Target, a bacterial DNA-binding protein: MKNIHTNFMAEYILKLTGEYASANRIHDVLNLSLSFTYTLVNNNKVRNRVKNGRTEYNMEDFLRSLELSYNNKPISNPLTKEDFEINNFHNWEARNDIEKYLEKLLLDELGQFTCIKDLVEMFKVSKTIWYEALEEGKIMYFTISSRKIIVTRSLLPFLREALSERY

Starting design, a 78-residue minibinder: PTREERLEAFRQAARRLEAAVAEQRRLLRELRAAYSAVPPGSPESRRLKRAIDDATFRHDLYRYLARRIWRYIEEQEQ

Computed backbone of the complex, before any changes:
């Protein structure tokens, strides 16, 4: 992507990692193996710096390099920041104490980003059903080199539907 | 809100999730009956299979969350 700031998912990730992040931070936040993380930053010549003896990578360069393999299609083609702010981001925010409890439960168990394997283990829902949920846009994900990385908070609006009072 | 008011809200949320689980169970019985009555591989069969998978997805997620909310309530009442 030429301007990552018009892509909601890139902005979302950037807010989580900051402008520079170590390979360990990238590995933890994005749920990627550490070795794969090093492969990505090295192969794409991501700018780096050394701070307190630790190599940190420029997250704008990293996210820009992912554009070629990036795929977030919950409903339509890649979403802009405006699309998410108007239609989707407010749906991911917890609205009451019940939702705050559920949000914390999900984030504690799965992290900010998760994978199909972890969802199967946590909920005991089959892998096939999860893949169908991704295809139908029930939850948000993006793709890095064929790895599907699932946005944990995107589960919240789905759960809210059952909890909300009917008028 | 008071502690008791908060716990009552959690009880109501858990009961709503249990009601949602029961609704999905009823829907699954209807969908499975319809699915068995149509030719395998037909467009209608595929549509019903997706509906069954959606209802299963909702059923299992809501059941898990209801159990976690009841556990939380129990822990708060000790």
């Amino acid at each position: 992507m030429k301007n990552i700031h018009t892509n909601f998912m890139a902005e979302y990730i950037l807010k989580l990692t900051g402008e520079y992040a170590s390979a360990n931070r990238i590995h933890d936040v994005l749920n990627l193996s550490l070795s794969f993380t090093y492969t990505l930053v090295n192969n794409n010549k991501v700018r780096n710096r050394v701070k307190n003896g630790r190599t940190e990578y420029n997250m704008e360069d990293f996210l820009r390099s992912l554009e070629l393999s990036y795929n977030n299609k919950p409903i339509s083609n890649p979403l802009t920041k405006e699309d998410f702010e108007i239609n989707n981001f407010h749906n991911w925010e917890a609205r009451n104490d019940i939702e705050k409890y559920l949000e914390k439960l999900l984030l504690d168990e799965l992290g900010q980003f998760t994978c199909i394997k972890d969802l199967v283990e946590m909920f005991k829902v089959s892998k096939t059903i999860w893949y169908e949920a991704l295809e139908e846009g029930k939850i948000m994900y993006f793709t890095i080199s064929s790895r599907k990385i699932i946005v944990t908070r995107s589960l919240l609006p789905f759960l809210r539907e059952a909890l909300s009072e009917r008028y | 809100p008071t502690r008791e008011e908060r716990l009552e809200a959690f009880r109501q949320a858990a009961r709503r999730l249990e009601a949602a689980v029961a609704e999905q169970r009823r829907l699954l019985r209807e969908l499975r009956a319809a699915y068995s009555a149509v030719p395998p591989g037909s467009p209608e069969s595929r549509r019903l299979k997706r509906a069954i998978d959606d209802a299963t997805f909702r059923h299992d997620l809501y059941r898990y969350l209801a159990r976690r909310i009841w556990r939380y309530i129990e822990e708060q009442e000790q």

The site was a mostly helical, hydrophobic surface formed by target residues including I98, Y101, F123, I129, W130, F158, L159 and L163. The target's charged D97, E132, E136, K138 and E161 bordered it. Helix 1 of the binder lay against the region around target I98 and L163, while helix 2 covered most of the rest. All structures and effects on binding described here came from computational prediction, and none was measured in a laboratory.

## Step 1: Y64Q+L65W

On binder helix 2, Y64 rested against target M122 and F123, and L65 touched target L159. The pair of mutations was predicted to improve binding and entered the parent sequence. Q64 lay against target F123 and K124, while W65 reached target L102, F123, F158 and L159. The large indole probably filled this hydrophobic patch better than leucine, although neither mutation was tested alone.

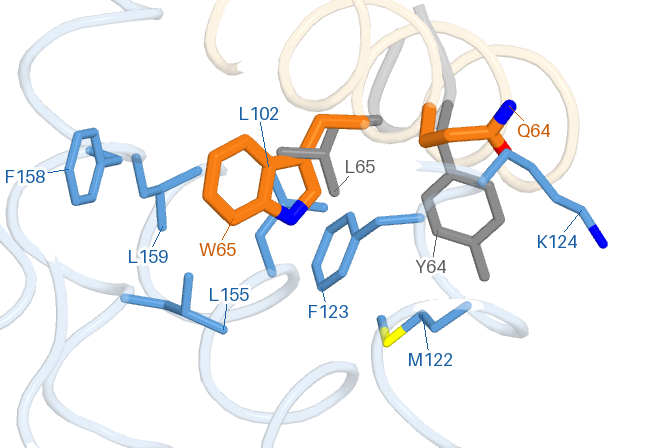
Y64Q+L65W near target L102, M122, F123, F158 and L159, with old side chains gray, new ones orange and target residues blue. Each close-up shows one of several predicted models, with close polar atoms joined by dashes; the discussion ignores those that don't recur across predictions.

## Step 2: D54V+Y72F

Binder D54 formed a salt bridge with target K138, close to the like-charged E136, and binder Y72 leaned on target Y101. Predicted affinity decreased sharply, so both mutations were dropped. The variant could not be placed reliably on the target. Losing the salt bridge is a plausible cause, but the two effects could not be separated.

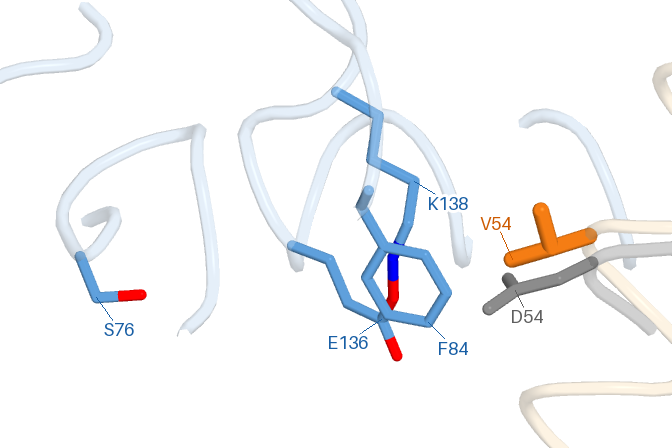
D54V with target E136 and K138.

## Step 3: D53N

D53 on helix 2 pressed against target E132, bringing two negative charges together. Its replacement was computed to be favorable and was kept. N53 hydrogen-bonded to E132 and also touched target I129. An amide of nearly the same size apparently turned a repulsion into an attraction.

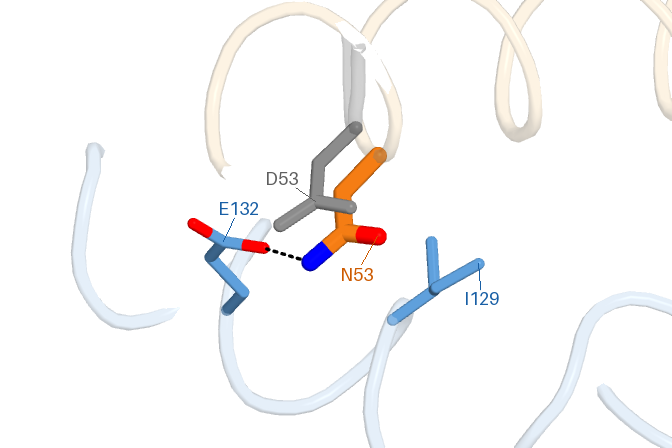
D53N beside target I129 and E132.

## Step 4: A13L

The methyl group of A13, on helix 1, sat against target I98. Leucine was predicted to impair binding severely, and alanine stayed. L13 touched target I98 and L163, but binder Y62 lost its hydrogen bond to target E161, and binder N53 its packing against target E132. Such distant losses suggest that the added bulk shifted the whole binder.

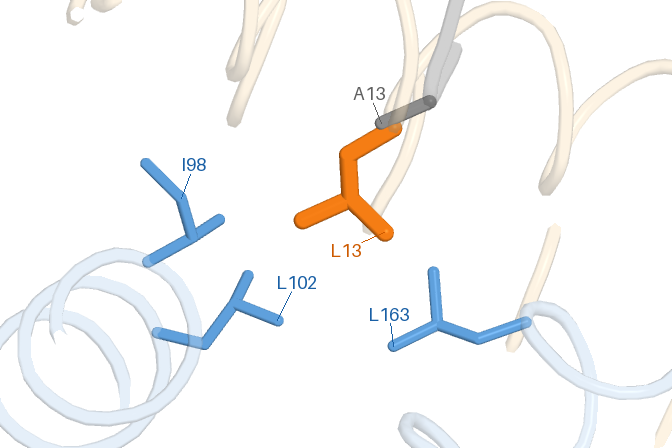
A13L with target I98, L102 and L163.

## Step 5: N53L

Binder N53 contacted target I129 and hydrogen-bonded to target E132. With leucine, predicted affinity decreased, and the parent sequence was retained. L53 touched only E132, so the likely cost was giving up both the hydrogen bond and the I129 contact with nothing in exchange.

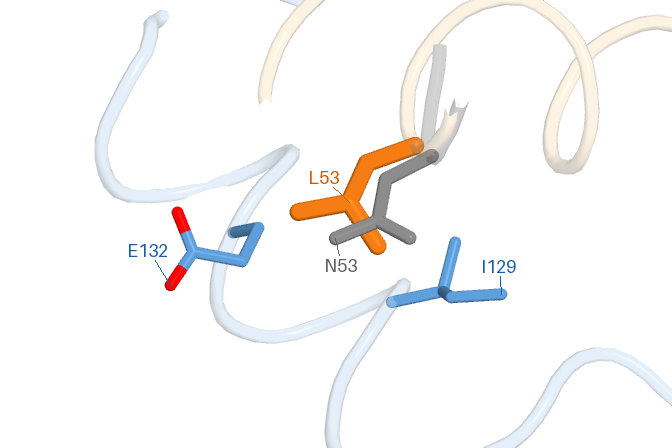
N53L next to target I129 and E132.

## Step 6: F10Y

F10 on helix 1 nestled against target D97, I98 and Y101. Adding a hydroxyl was computed to be unfavorable, and the mutation was discarded. Y10 kept only the Y101 contact, binder R6 lost its salt bridge to D97, and binder L17 parted from target L163. The polar ring tip may have fitted poorly and displaced helix 1.

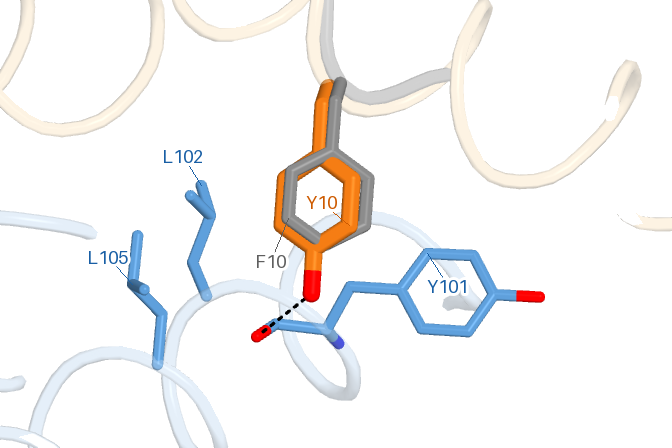
F10Y near target Y101, L102 and L105, with the old binder overlaid on the new pose.

## Step 7: D54T

The carboxylate of binder D54 paired with target K138. Threonine was predicted to impair binding and was not kept. T54 still touched the lysine but could not form a salt bridge, which suggests that the negative charge mattered here.

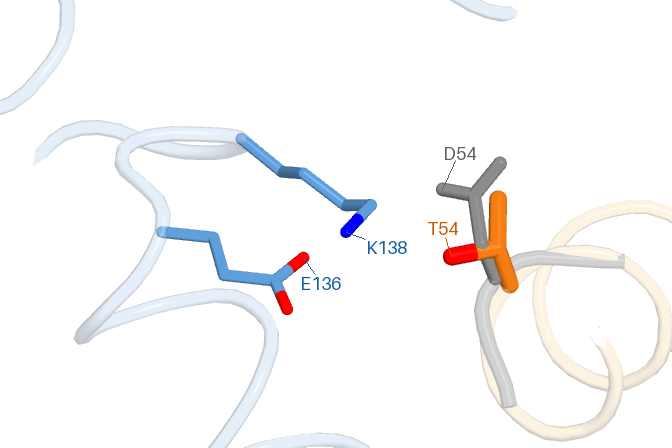
D54T beside target E136 and K138.

## Step 8: F57L

In the parent sequence, F57 on helix 2 contacted target I129, W130, K138 and F158. Predicted affinity increased with leucine, which was carried forward. L57 settled against target V125 and W130, while binder W65 exchanged a contact with target L106 for one with F158. The smaller side chain may have let the helix seat better, though the contacts alone do not explain the gain.

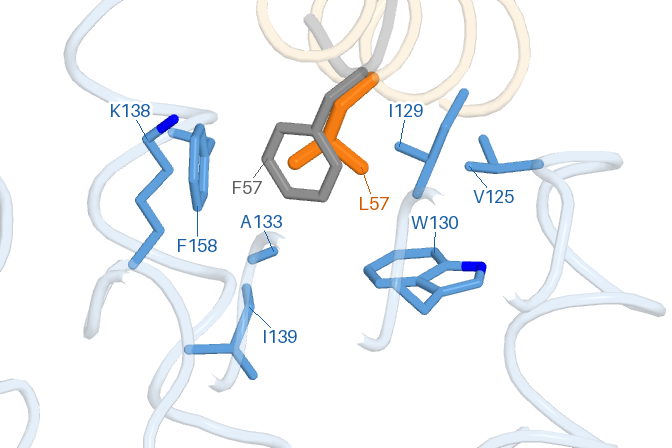
F57L among target V125, I129, W130, K138 and F158.

## Step 9: A20L+R68M

Binder A20 only grazed target A162, while binder R68 lay along target L105 and M122 and formed a salt bridge with E109. Together the mutations were computed to be neutral, and neither was kept. L20 met A162 more fully, and M68 touched target L102, L105 and M122. Extra hydrophobic contact may have offset the lost salt bridge.

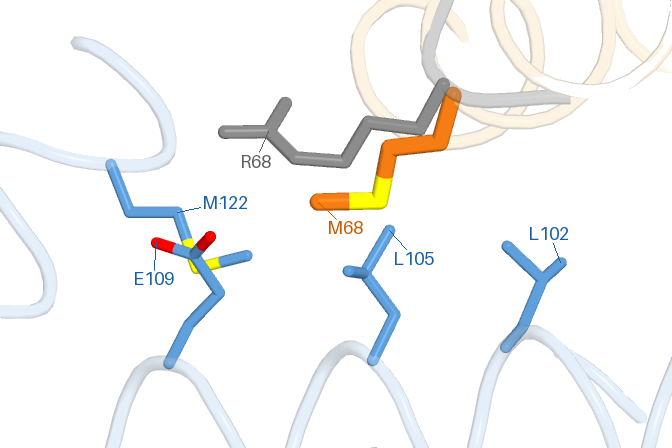
R68M with target L102, L105, E109 and M122.

## Step 10: R16D+N53W

Binder R16 hydrogen-bonded to the backbone of target S164, and binder N53 to target E132 while touching I129. Predicted affinity hardly moved, so the parent sequence stood. D16 hydrogen-bonded to target Y167, which also met binder A9, Q12 and A13. W53 spread over target T128, I129 and E132. These new contacts perhaps just compensated for the original hydrogen bonds.

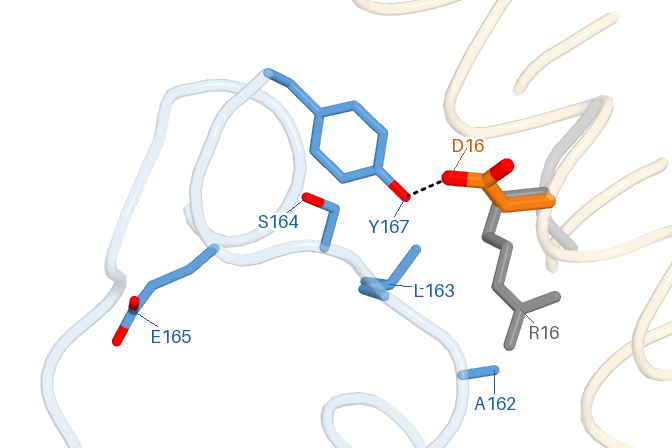
R16D near target L163, S164 and Y167.

## Step 11: Y72M

Y72, toward the end of helix 2, rested on target Y101. Methionine was predicted to leave binding about the same and was not adopted. It made the same contact, so an aromatic ring seemed unnecessary there.

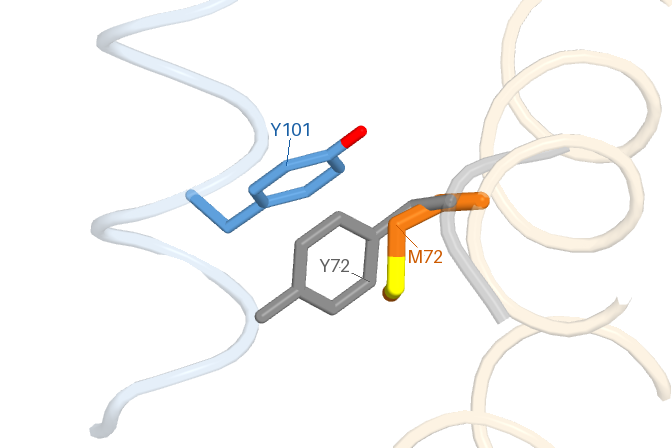
Y72M beside target Y101.

## Step 12: I69F

Binder I69 touched target L102. The mutation made little computed difference, and isoleucine remained. F69 reached target I98, Y101 and L102, and binder W65 added contacts with target L102 and F123. Why this broader packing brought no benefit is unclear.

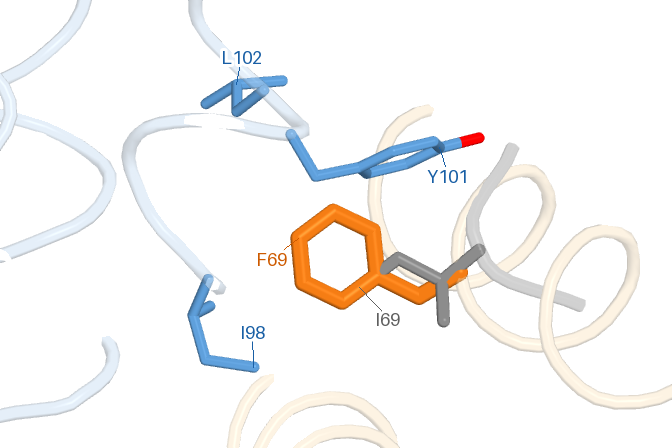
I69F with target I98, Y101 and L102.

## Step 13: D60N

D60 on helix 2 lay against V125 in a target loop. Predicted affinity was essentially unchanged, and the mutation was set aside. N60 kept that contact and hydrogen-bonded to the backbone of target K124, possibly just replacing a bond to water.

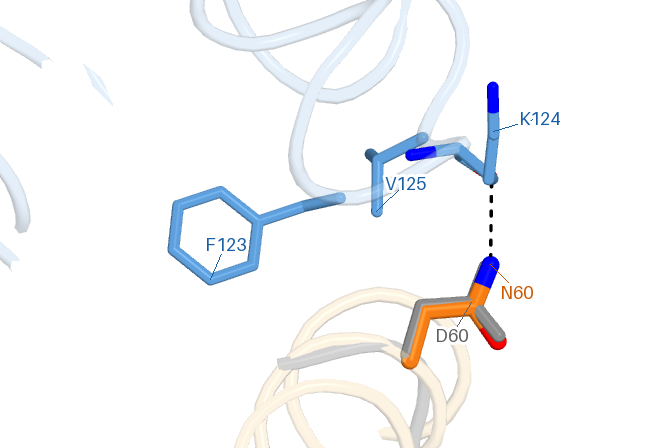
D60N alongside target F123, K124 and V125.

## Step 14: D54E+R68E

Binder D54 and R68 formed salt bridges with target K138 and E109, respectively, and R68 also touched target L105 and M122. The combination was computed to be neither favorable nor unfavorable, leaving the parent sequence in place. E54 preserved the K138 bridge, whereas E68 retained only the L105 contact. A new salt bridge between binder R50 and target E136 may have helped balance the losses.

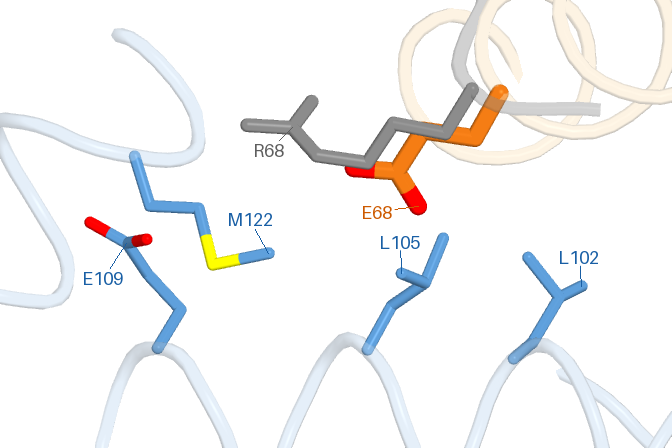
R68E near target L105, E109 and M122.

## Step 15: D60G

Binder D60 still leaned on target V125. Removing its side chain had no clear effect on predicted affinity, and aspartate stayed. G60 merely brushed target F123 and V125, and binder L57 lost its V125 contact. The side chain at position 60 probably contributed little.

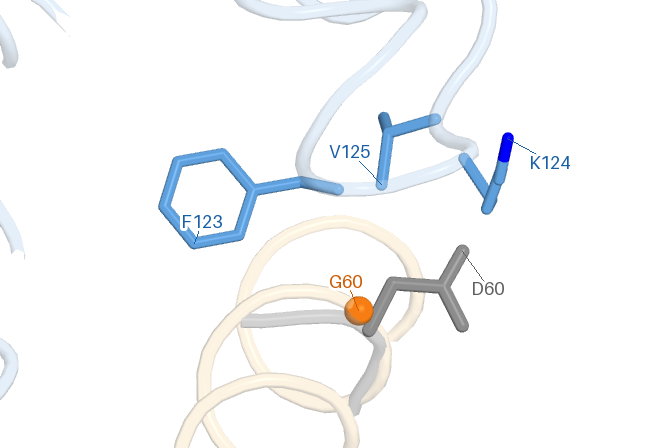
D60G with target F123, K124 and V125.

## The best design and what the target wants

The best design overall carried D53N+F57L+Y64Q+L65W: PTREERLEAFRQAARRLEAAVAEQRRLLRELRAAYSAVPPGSPESRRLKRAINDATLRHDLYRQWARRIWRYIEEQEQ

It was predicted to bind far better than the starting design, and its interface was modelled with confidence.

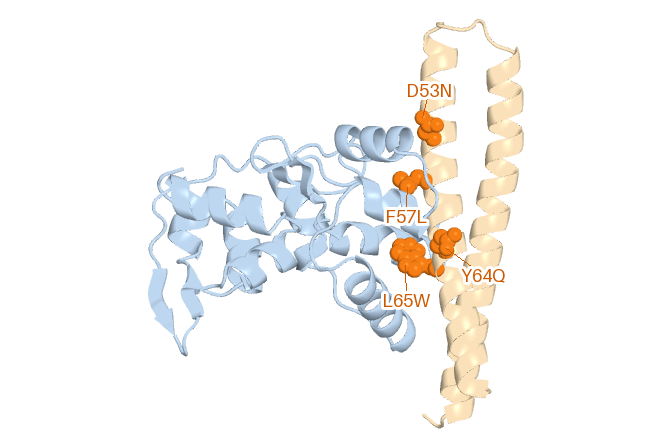
The final complex, with the target pale blue, the binder pale orange and the side chains that differ from the start as orange spheres.

The predictions favored a hydrophobic center on binder helix 2, with L57 against target V125 and W130, and L61 and W65 over the target's F123, F158 and L159 patch. Leucine was preferred to phenylalanine at position 57, while W65 was assessed only together with Q64. On helix 1, they favored phenylalanine over tyrosine at position 10 and a small residue at 13, both against target I98.

At the rim, the predictions favored a neutral hydrogen-bonding side chain at binder position 53, facing target E132, and an acidic one at 54, facing target K138. Binder positions 60, 69 and 72 tolerated single mutations without gain, as did 16, 20 and 68 within paired mutations. The changes to avoid, by these computations, were added bulk at 13, a hydroxyl at 10, aspartate or leucine at 53, and loss of the negative charge at 54.